Student: Which surface of the target does this minibinder cover? The target is an EfeO-type cupredoxin-like domain-containing protein from Nitrospirota.

Target sequence: MADAASPWPGRSRRDCPSRDKASRKAPRQRFRSTQLAGLVIVLCLSLSDVRPAGATSTLAPSDTDLEEQVLVKIHSRTFEPARVILHVGRKTTLVFKNHDAELHAFVPVGLFTGLHLNVSGNGAPEFGPEGFKRVIIPSEGRAEFRFVLEHPGVYPFFCDMPGHEMRGVIVVE

Starting binder, 69 residues: QPSRKEVRVILEGPPNGEGVRVEREGDRVVLEVDMRKISSVAFFWPSDQEIEIDAPLSPDGILRITIYL

Predicted complex (target, then binder):
């Protein structure tokens, strides 16, 4: 029985002092800083050992035929399977698990454009003006995506780590 | 170690933080990002944590991201 009493120090640092080392390095030059400027916001959030209610809901999918779950393993610089079939209108859970010792990415092309997306796991997701761009998945890590597709089509995906040459395709019917 | 989660958010855009608003709503954080000014929002957390992010579509060019901790 681990110390479930959680010896939380009462010292919450929700407004973590600026740890934005990148911004502290403030570009010494005015060289096109708008495209190179970065702001690092560090959210230091304190949470008790109470599980968020959202975590419970992510584990309670309906067993209707309107749901589907697919796992893609990443092993030996390969997506397994490399061809995934999904369906319009289903509550879809797509999981990537990285079994390699190196970082990998999942970069979808067009799949999530304009789509409401839930991302969980221990990857590092990135968003741009057109929505989700990619997730970097650490060794032994996981990225989970929940969504409902609206458009059939063929949507390539790849890992963008230099030299990895890893590709797949999602076929939406 | 304390039972707290840390999420680092890295944005590419105006260095003064223009176009970004952060609001705490109980057990969640809402990040509003004006994607007309911000070109990228990246999330990082330690690999021993699991974080959930909800990103609904926004027709006004404002990306509204809810982070559940």
């Amino acid at each position: 029985m681990a110390d479930a009493a959680s010896p939380w120090p009462g010292r919450s640092r929700r407004d973590c002092p600026s740890r934005d080392k990148a911004s502290r390095k403030a570009p010494r030059q005015r060289f096109r800083s708008t495209q190179l400027a970065g702001l690092v916001i560090v959210l230091c959030l304190s949470l008790s050992d109470v599980r968020p209610a959202g975590a419970t809901s992510t584990l309670a999918p309906s067993d209707t035929d309107l749901e589907e779950q697919v796992l893609v393993k990443i092993h030996s610089r390969t997506f397994e399977p490399a061809r995934v079939i999904l369906h319009v209108g289903r509550k879809t859970t797509l999981v990537f698990k990285n079994h390699d010792a190196e970082l990998h990415a999942f970069v979808p092309v067009g799949l999530f454009t304009g789509l409401h997306l839930n991302v969980s796991g221990n990857g590092a997701p990135e968003f741009g003006p057109e929505g989700f761009k990619r997730v970097i998945i650490p060794s032994e890590g996981r990225a989970e995506f929940r969504f409902v597709l609206e458009h059939p089509g063929v949507y390539p995906f790849f890992c963008d780590m230099p030299g990895h040459e890893m590709r797949g395709v999602i076929v939406v019917e | 170690q304390p039972s707290r989660k840390e999420v680092r958010v890295i944005l590419e855009g105006p260095p003064n933080g223009e176009g970004v608003r952060v609001e705490r709503e109980g057990d969640r954080v809402v990040l509003e990002v004006d994607m007309r000014k911000i070109s990228s929002v990246a999330f990082f957390w330690p690999s021993d944590q699991e974080i959930e992010i909800d990103a609904p579509l926004s027709p006004d060019g404002i990306l509204r991201i809810t982070i559940y901790l």

Tutor: It lies mainly along the strands and loops from target G114 to P129. Binder strand 4 pairs backbone to backbone with target P125 and F127, and strand 5 with target L117, V119 and G121. All structures and binding outcomes here are computational estimates, and none has been measured.

Student: I only have budget for variants that improve binding. Does S3F with G13S qualify?

Tutor: It doesn't; predicted binding goes down. Neither original residue has a steady target contact. The new loop residue F3 only grazes target L47 and V50, while S13 on strand 1 brushes target L36 and L39. The binder also shifts, and these faint contacts don't reveal which swap is responsible. We keep the starting design.

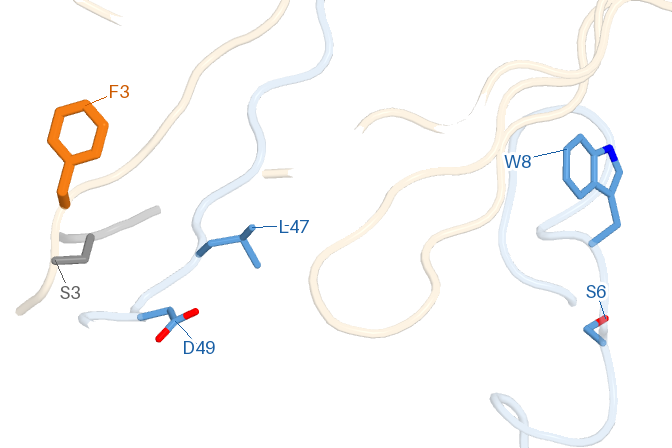
S3F near target S6, W8, L47 and D49, with the old side chain in gray, the new one in orange and target residues in blue. Dashes in these pictures mark polar contacts in a single prediction; a bond that most other predictions lack is treated as absent in the text.

Student: Would you expect V41Y to loosen the binder's hold?

Tutor: Yes, the predicted hold loosens greatly. Binder V41, on strand 4, pairs its backbone with target F127. With tyrosine there, the binder cannot be placed reliably, so there are no new contacts to interpret. Possibly the large ring doesn't fit where a compact, strand-favoring valine does. Valine stays.

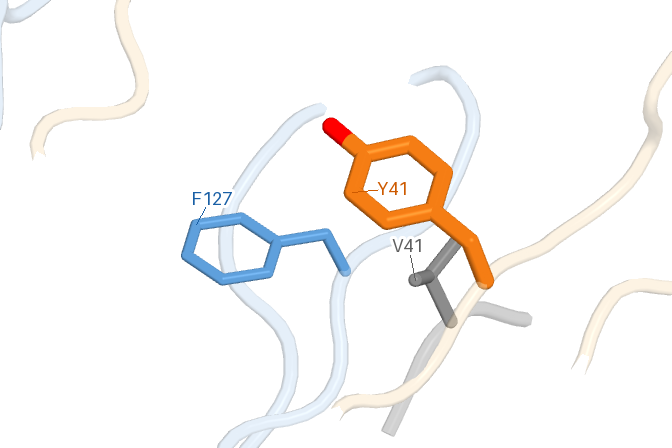
V41Y with target F127.

Student: With S47P and L57Q, would you call the result a stronger or weaker binder?

Tutor: Stronger, as modelled. In its loop, P47 keeps serine's backbone hydrogen bond to target N122 and its contact with target P138. On strand 5, L57 simply rests against target G114, whereas Q57 also hydrogen-bonds to that residue's backbone and touches target L115. The binder shifts, bringing its R8 against target V42 and its I65 against target F127. Proline may stiffen the loop, or the amide may suit the exposed backbone, but neither swap is isolated. Both carry forward in the best design so far.

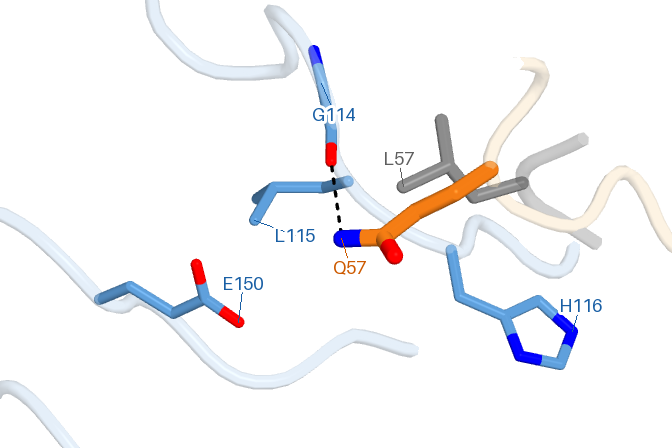
L57Q with target G114, L115, H116 and E150.

Student: Does D27E compromise binding relative to the best design so far?

Tutor: No, predicted binding about matches it. Binder D27 sits in a loop without a steady target contact, and the longer glutamate only just reaches target R51. Opposite charges can attract, but no salt bridge appears. Binder E6 and P47 also lose contact with target C44 and P138, respectively. The swap is dropped.

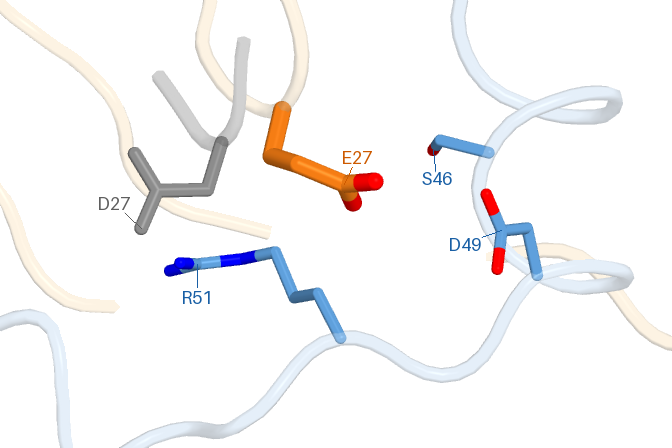
D27E with target S46, D49 and R51.

Student: Rate L11N: helps, hurts, or neutral?

Tutor: It hurts predicted binding badly. Binder L11, on strand 1, pairs its backbone with target L39 and nestles against target L39 and I41. Asparagine merely skims target G38 and L39. The binder moves, and its E6 and R8 lose their packing along the same target strand. This greasy stretch probably needs a hydrophobic partner, and asparagine is also a poor strand former. Leucine stays.

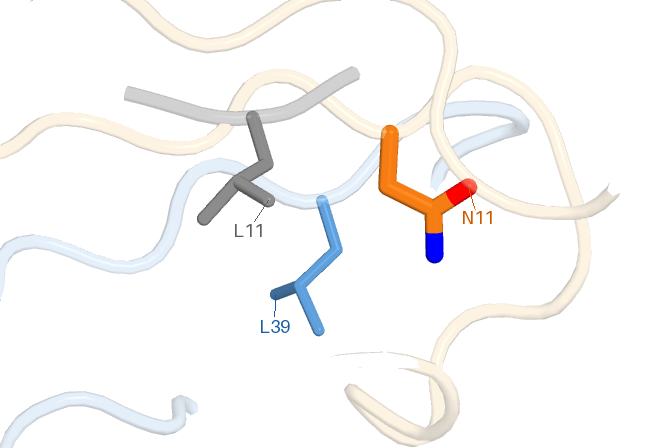
L11N beside target L39, with the old binder laid onto the new pose.

Student: Does W45Q earn a place in my budget?

Tutor: It does; predicted binding goes up. In the loop after strand 4, W45 hydrogen-bonds to the backbone of target G121 and lies against target N122, G123 and P125. Glutamine gives up that packing and bonds to the backbone of target N122 and G123. Elsewhere, binder V9 gains contact with target L43 and binder I53 with target F127, though P47 leaves target P138. This glycine-rich turn may value well-placed hydrogen bonds more than broad coverage. Q45 joins the best design so far.

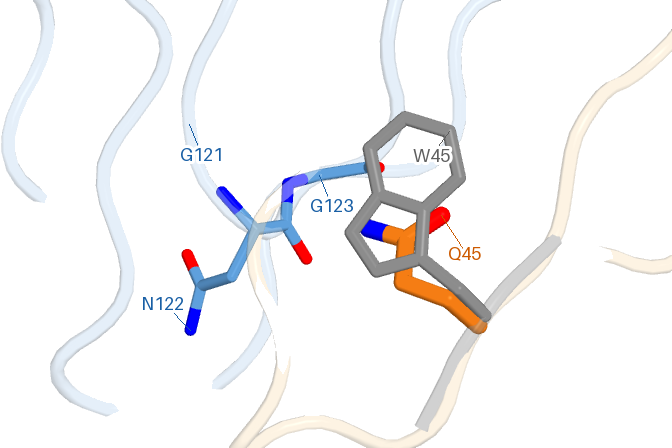
W45Q beside target G121, N122 and G123, with the old binder laid onto the new pose.

Student: Would you expect Q1N to loosen the hold?

Tutor: No, the expected hold is essentially unchanged. The swap shortens an amide side chain at the binder's N-terminus, and neither version steadily touches the target. We keep Q1.

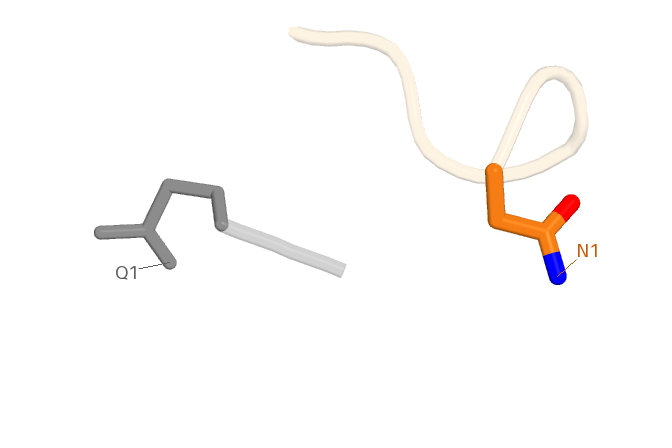
Q1N, with the old binder laid onto the new pose and no target residue close enough to draw.

Student: Would Q49D, Q57L and I65V together make a stronger or weaker binder?

Tutor: Neither; predicted binding is comparable to before. Loop position 49 grazes target G121 and N122 either way. L57 exchanges glutamine's hydrogen bond to target G114 for packing against target E130, and the shorter V65, on strand 6, no longer reaches target F127. As the binder shifts, its V41 meets F127, its V29 meets target L45, and its R24 bonds to the backbone of target S46. Gains may offset losses. None of these swaps is kept from this design.

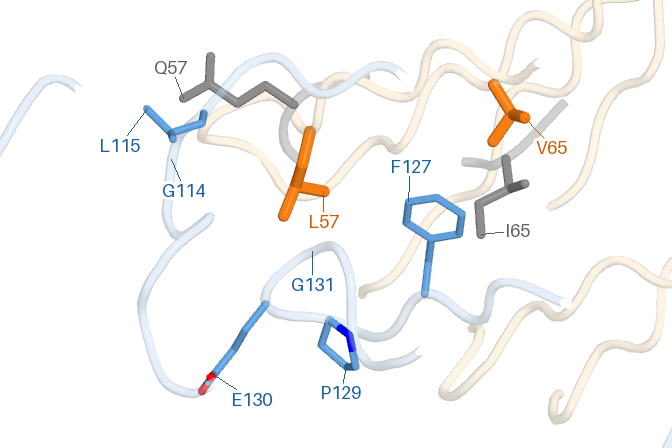
Q57L and I65V with target G114, L115, F127, P129, E130 and G131.

Student: Does Q45Y with P56E compromise binding?

Tutor: No, computed binding is about level with the best design so far. Y45 bonds to the backbone of target G121 and G123 and rests on target N122. It thus shares glutamine's bond to G123, which tryptophan lacks. On strand 5, E56 leans on target H116, which proline only brushes, while binder D54 loses its hydrogen bond to that histidine. These and other nearby exchanges seem to balance out, and neither swap is kept.

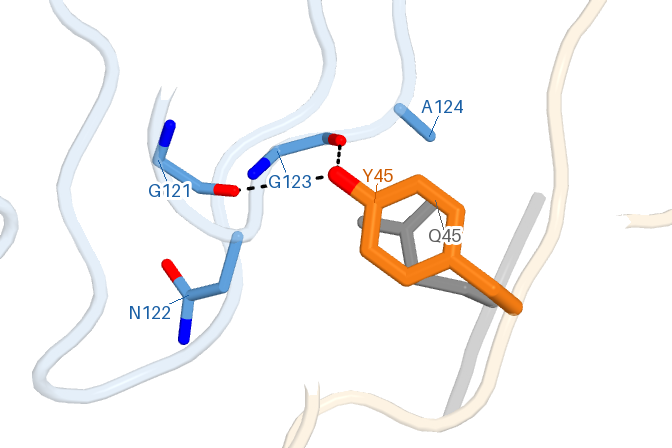
Q45Y with target G121, N122, G123 and A124.

Student: How would you rate V30Y: helpful, harmful or neutral?

Tutor: Neutral, by prediction. Although the binder shifts, this strand 3 position has no lasting target contact as valine or tyrosine, so the ring adds nothing evident to the interface. V30 stays.

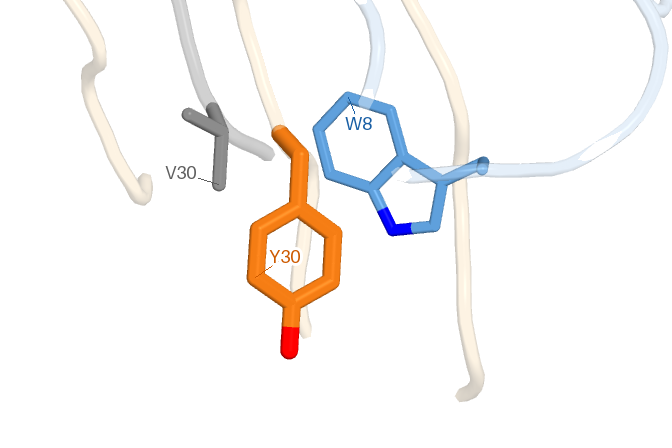
V30Y with target W8.

Student: If I pay only for improved binding, does a design with M35Y, A42I and I51T qualify?

Tutor: It doesn't; modelled binding goes down. Loop residue Y35 covers target G128 and P129 as methionine does, and I42 on strand 4 sits against target E126 as alanine does. T51 preserves strand 5's backbone pairing with target G121. Binder Q45 even gains packing against target N122, so the contacts don't explain the decline or single out a swap. All three are dropped.

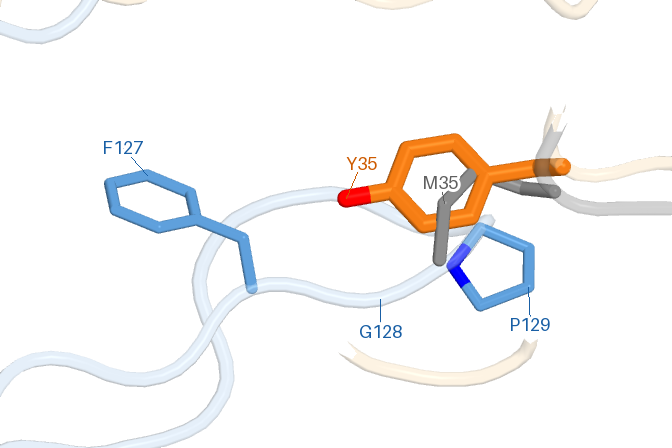
M35Y with target F127, G128 and P129.

Student: Would R8V loosen the binder's hold?

Tutor: No, the predicted hold is much the same. At this strand 1 position, both side chains only skim target V40, I41 and V42. Valine looks like a natural match for those hydrophobic residues, but it settles no more firmly against them. Binder R4 picks up contact with target C44 without a clear benefit, and R8 stays.

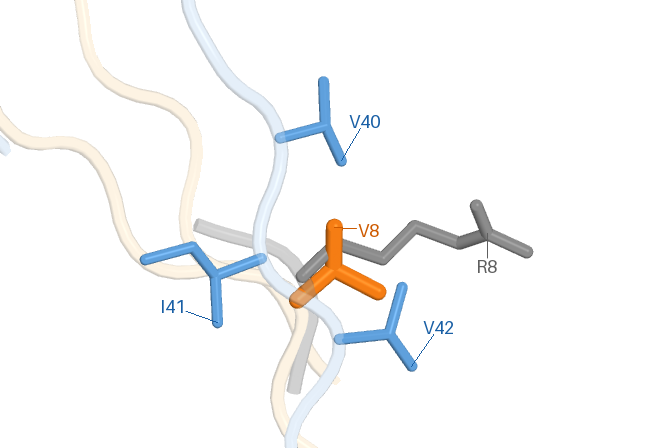
R8V with target V40, I41 and V42.

Student: Would you call a D54Y binder stronger or weaker?

Tutor: Neither; it is predicted to be comparable. On strand 5, both side chains hydrogen-bond to target H116 and rest against it, and the ring also reaches target L117. Meanwhile binder Q57 loses its bond to target G114 and gains one to H116. This looks like a rearrangement with little net gain, so we keep D54.

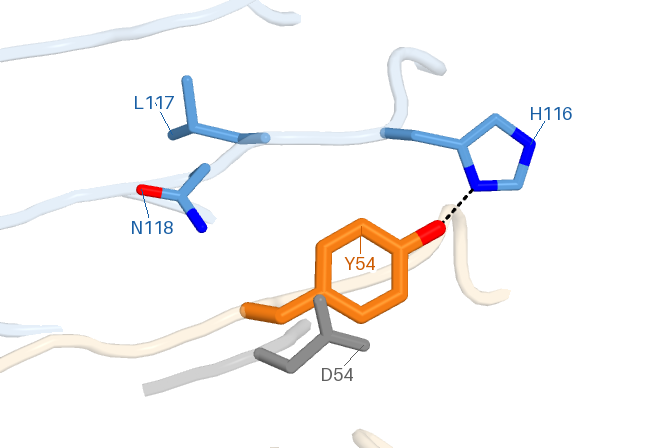
D54Y with target H116, L117 and N118.

Student: Does N16S compromise binding relative to the best design so far?

Tutor: No, the prediction roughly matches it. The binder's placement changes, but neither small polar side chain engages the target steadily from this loop. N16 stays.

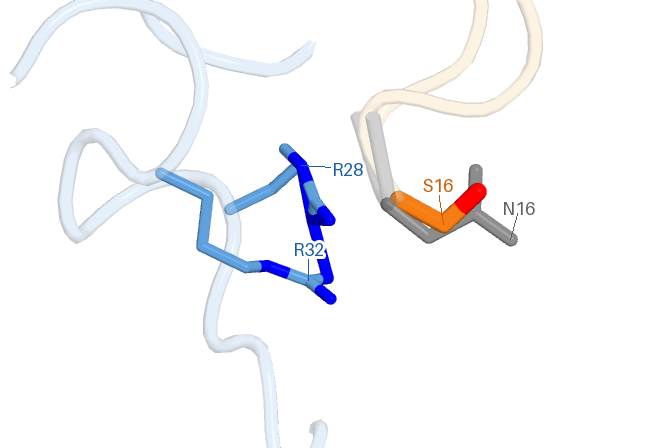
N16S with target R28 and R32, the old binder laid onto the new pose.

Student: Rate R8M with I53Y: helps, hurts, or neutral?

Tutor: Neutral for predicted binding. M8 settles against target V40, which arginine only grazes. On strand 5, Y53 keeps the backbone pairing with target V119, but its packing moves from target F127 to V119 and P125. Binder V9 loses contact with target L43, and binder Q45 switches its bonding from target N122 and G123 to G121. The new packing apparently just compensates for what is lost. Neither swap carries forward.

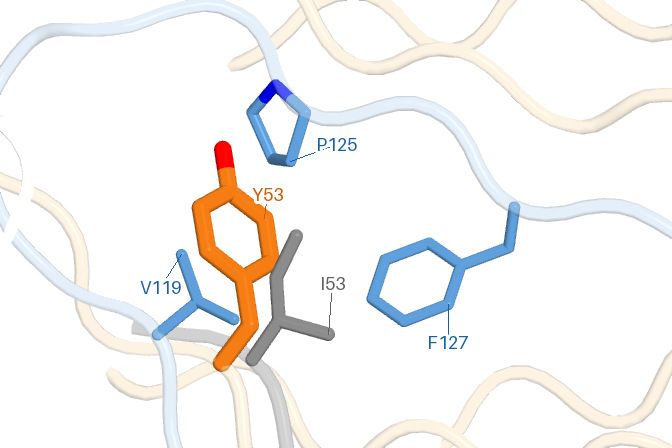
I53Y with target V119, P125 and F127.

Student: Does the combination of R4Y, P56V and Q57L qualify for my budget?

Tutor: It qualifies; predicted binding goes up. On strand 1, R4 lightly touches target C44 and S46, and Y4 is similarly tentative against target L45, S46 and L47. V56 packs against target H116, which proline only brushes, and L57 again leaves target G114 for E130. Binder V29 gains contact with target L45, although V9 loses target L43, and hydrogen bonds from binder P47 and D54 disappear.

Valine may suit strand 5 because it favors an extended backbone and has the amide hydrogen that proline lacks. Still, no swap can take the credit alone: the earlier designs with Q57L or P56E come out level. All three enter the best design so far.

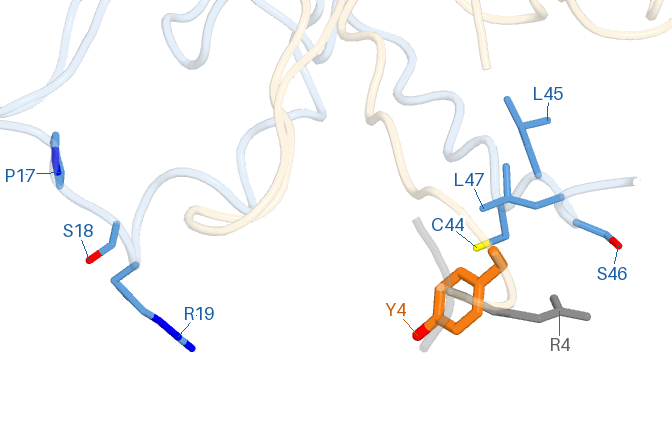
R4Y with nearby target residues, including C44, L45, S46 and L47.

Student: Would you expect E12Q, I51V and V56A to loosen the hold?

Tutor: No, the modelled hold is about the same. On strand 1, position 12 goes from grazing target A37 to grazing L36. V51 retains the backbone pairing with target G121, and A56 still rests on target H116, suggesting that valine's bulk is not essential at 56. Binder P47 regains its backbone bond to target N122. These swaps are not adopted.

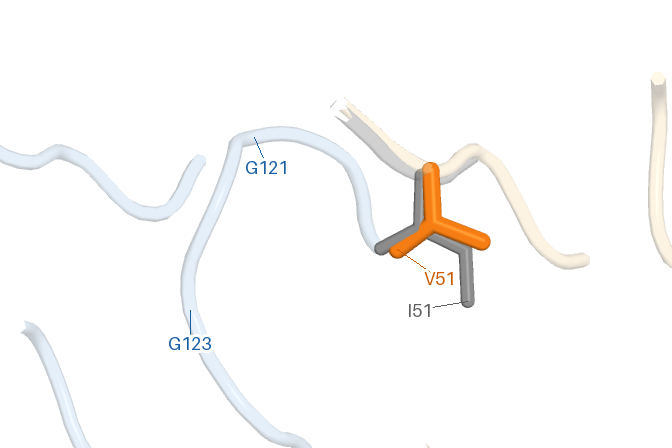
I51V beside target G121 and G123, with the old binder laid onto the new pose.

Student: With E12R and I65R, is the binder stronger or weaker?

Tutor: Much weaker, by prediction. R12 loses glutamate's faint contact with target A37, and R65 loses isoleucine's packing against target F127. The binder shifts, its G13 unpairs from A37, and its L63 also leaves F127. The earlier design with V65 loses that position's contact too, yet holds level, so a long, charged side chain may be disrupting a hydrophobic cluster. E12R could also contribute. Both are dropped.

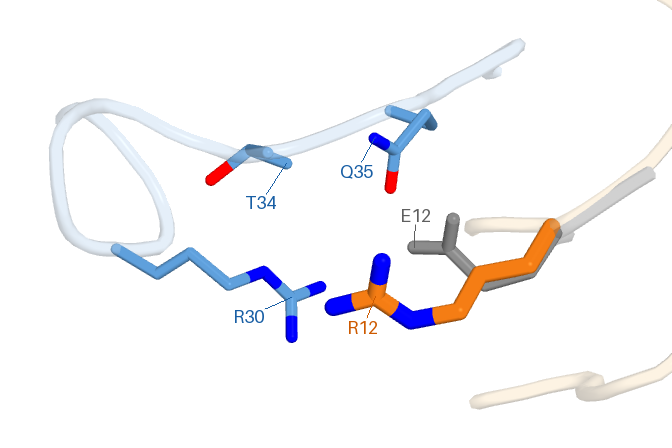
E12R with target R30, T34 and Q35, the old binder laid onto the new pose.

Student: Which design is best overall?

Tutor: The one carrying R4Y, W45Q, S47P and P56V, with position 57 back at its original leucine. It is predicted to bind far better than the start, and its interface is modelled with confidence.

Final sequence: QPSYKEVRVILEGPPNGEGVRVEREGDRVVLEVDMRKISSVAFFQPPDQEIEIDAVLSPDGILRITIYL

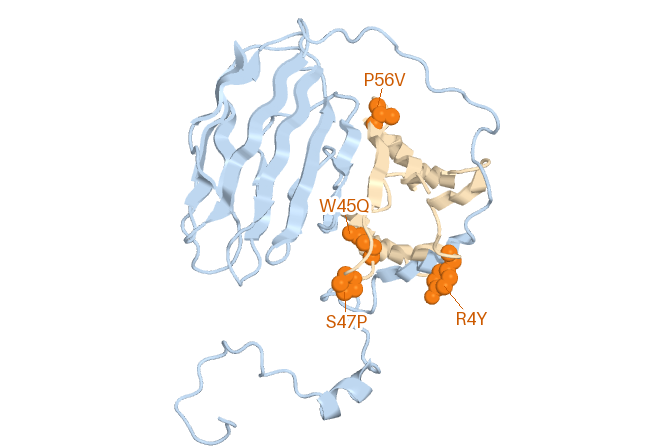
The whole final complex, with the target in pale blue, the binder in pale orange and side chains that differ from the start as orange spheres.

Student: So what does this target want from a binder?

Tutor: The predictions favor backbone pairing supported by hydrophobic side chains. The binder's odd-numbered residues from S3 to G13 pair along target L47 back to A37, with leucine at 11 covering target L39 and I41. Binder V41 and F43 pair with target F127 and P125, and binder I51, I53 and A55 with target G121, V119 and L117. Keep nonpolar residues around target F127, as binder F43, I53, A55, L63 and I65 provide.

At binder position 45, the predictions favor a side chain such as glutamine that can hydrogen-bond to the target backbone around G123. Other polar contacts link binder S40 to target E126, binder E50 to target R142, and binder E52 and D54 to target N118. Y4, P47 and V56 are worth retaining in the binder, though each is supported only in combination.

Single swaps at binder positions with little target contact make little predicted difference. The predictions argue most strongly against a bulky ring at 41, a small polar residue at 11, and arginines introduced together at 12 and 65.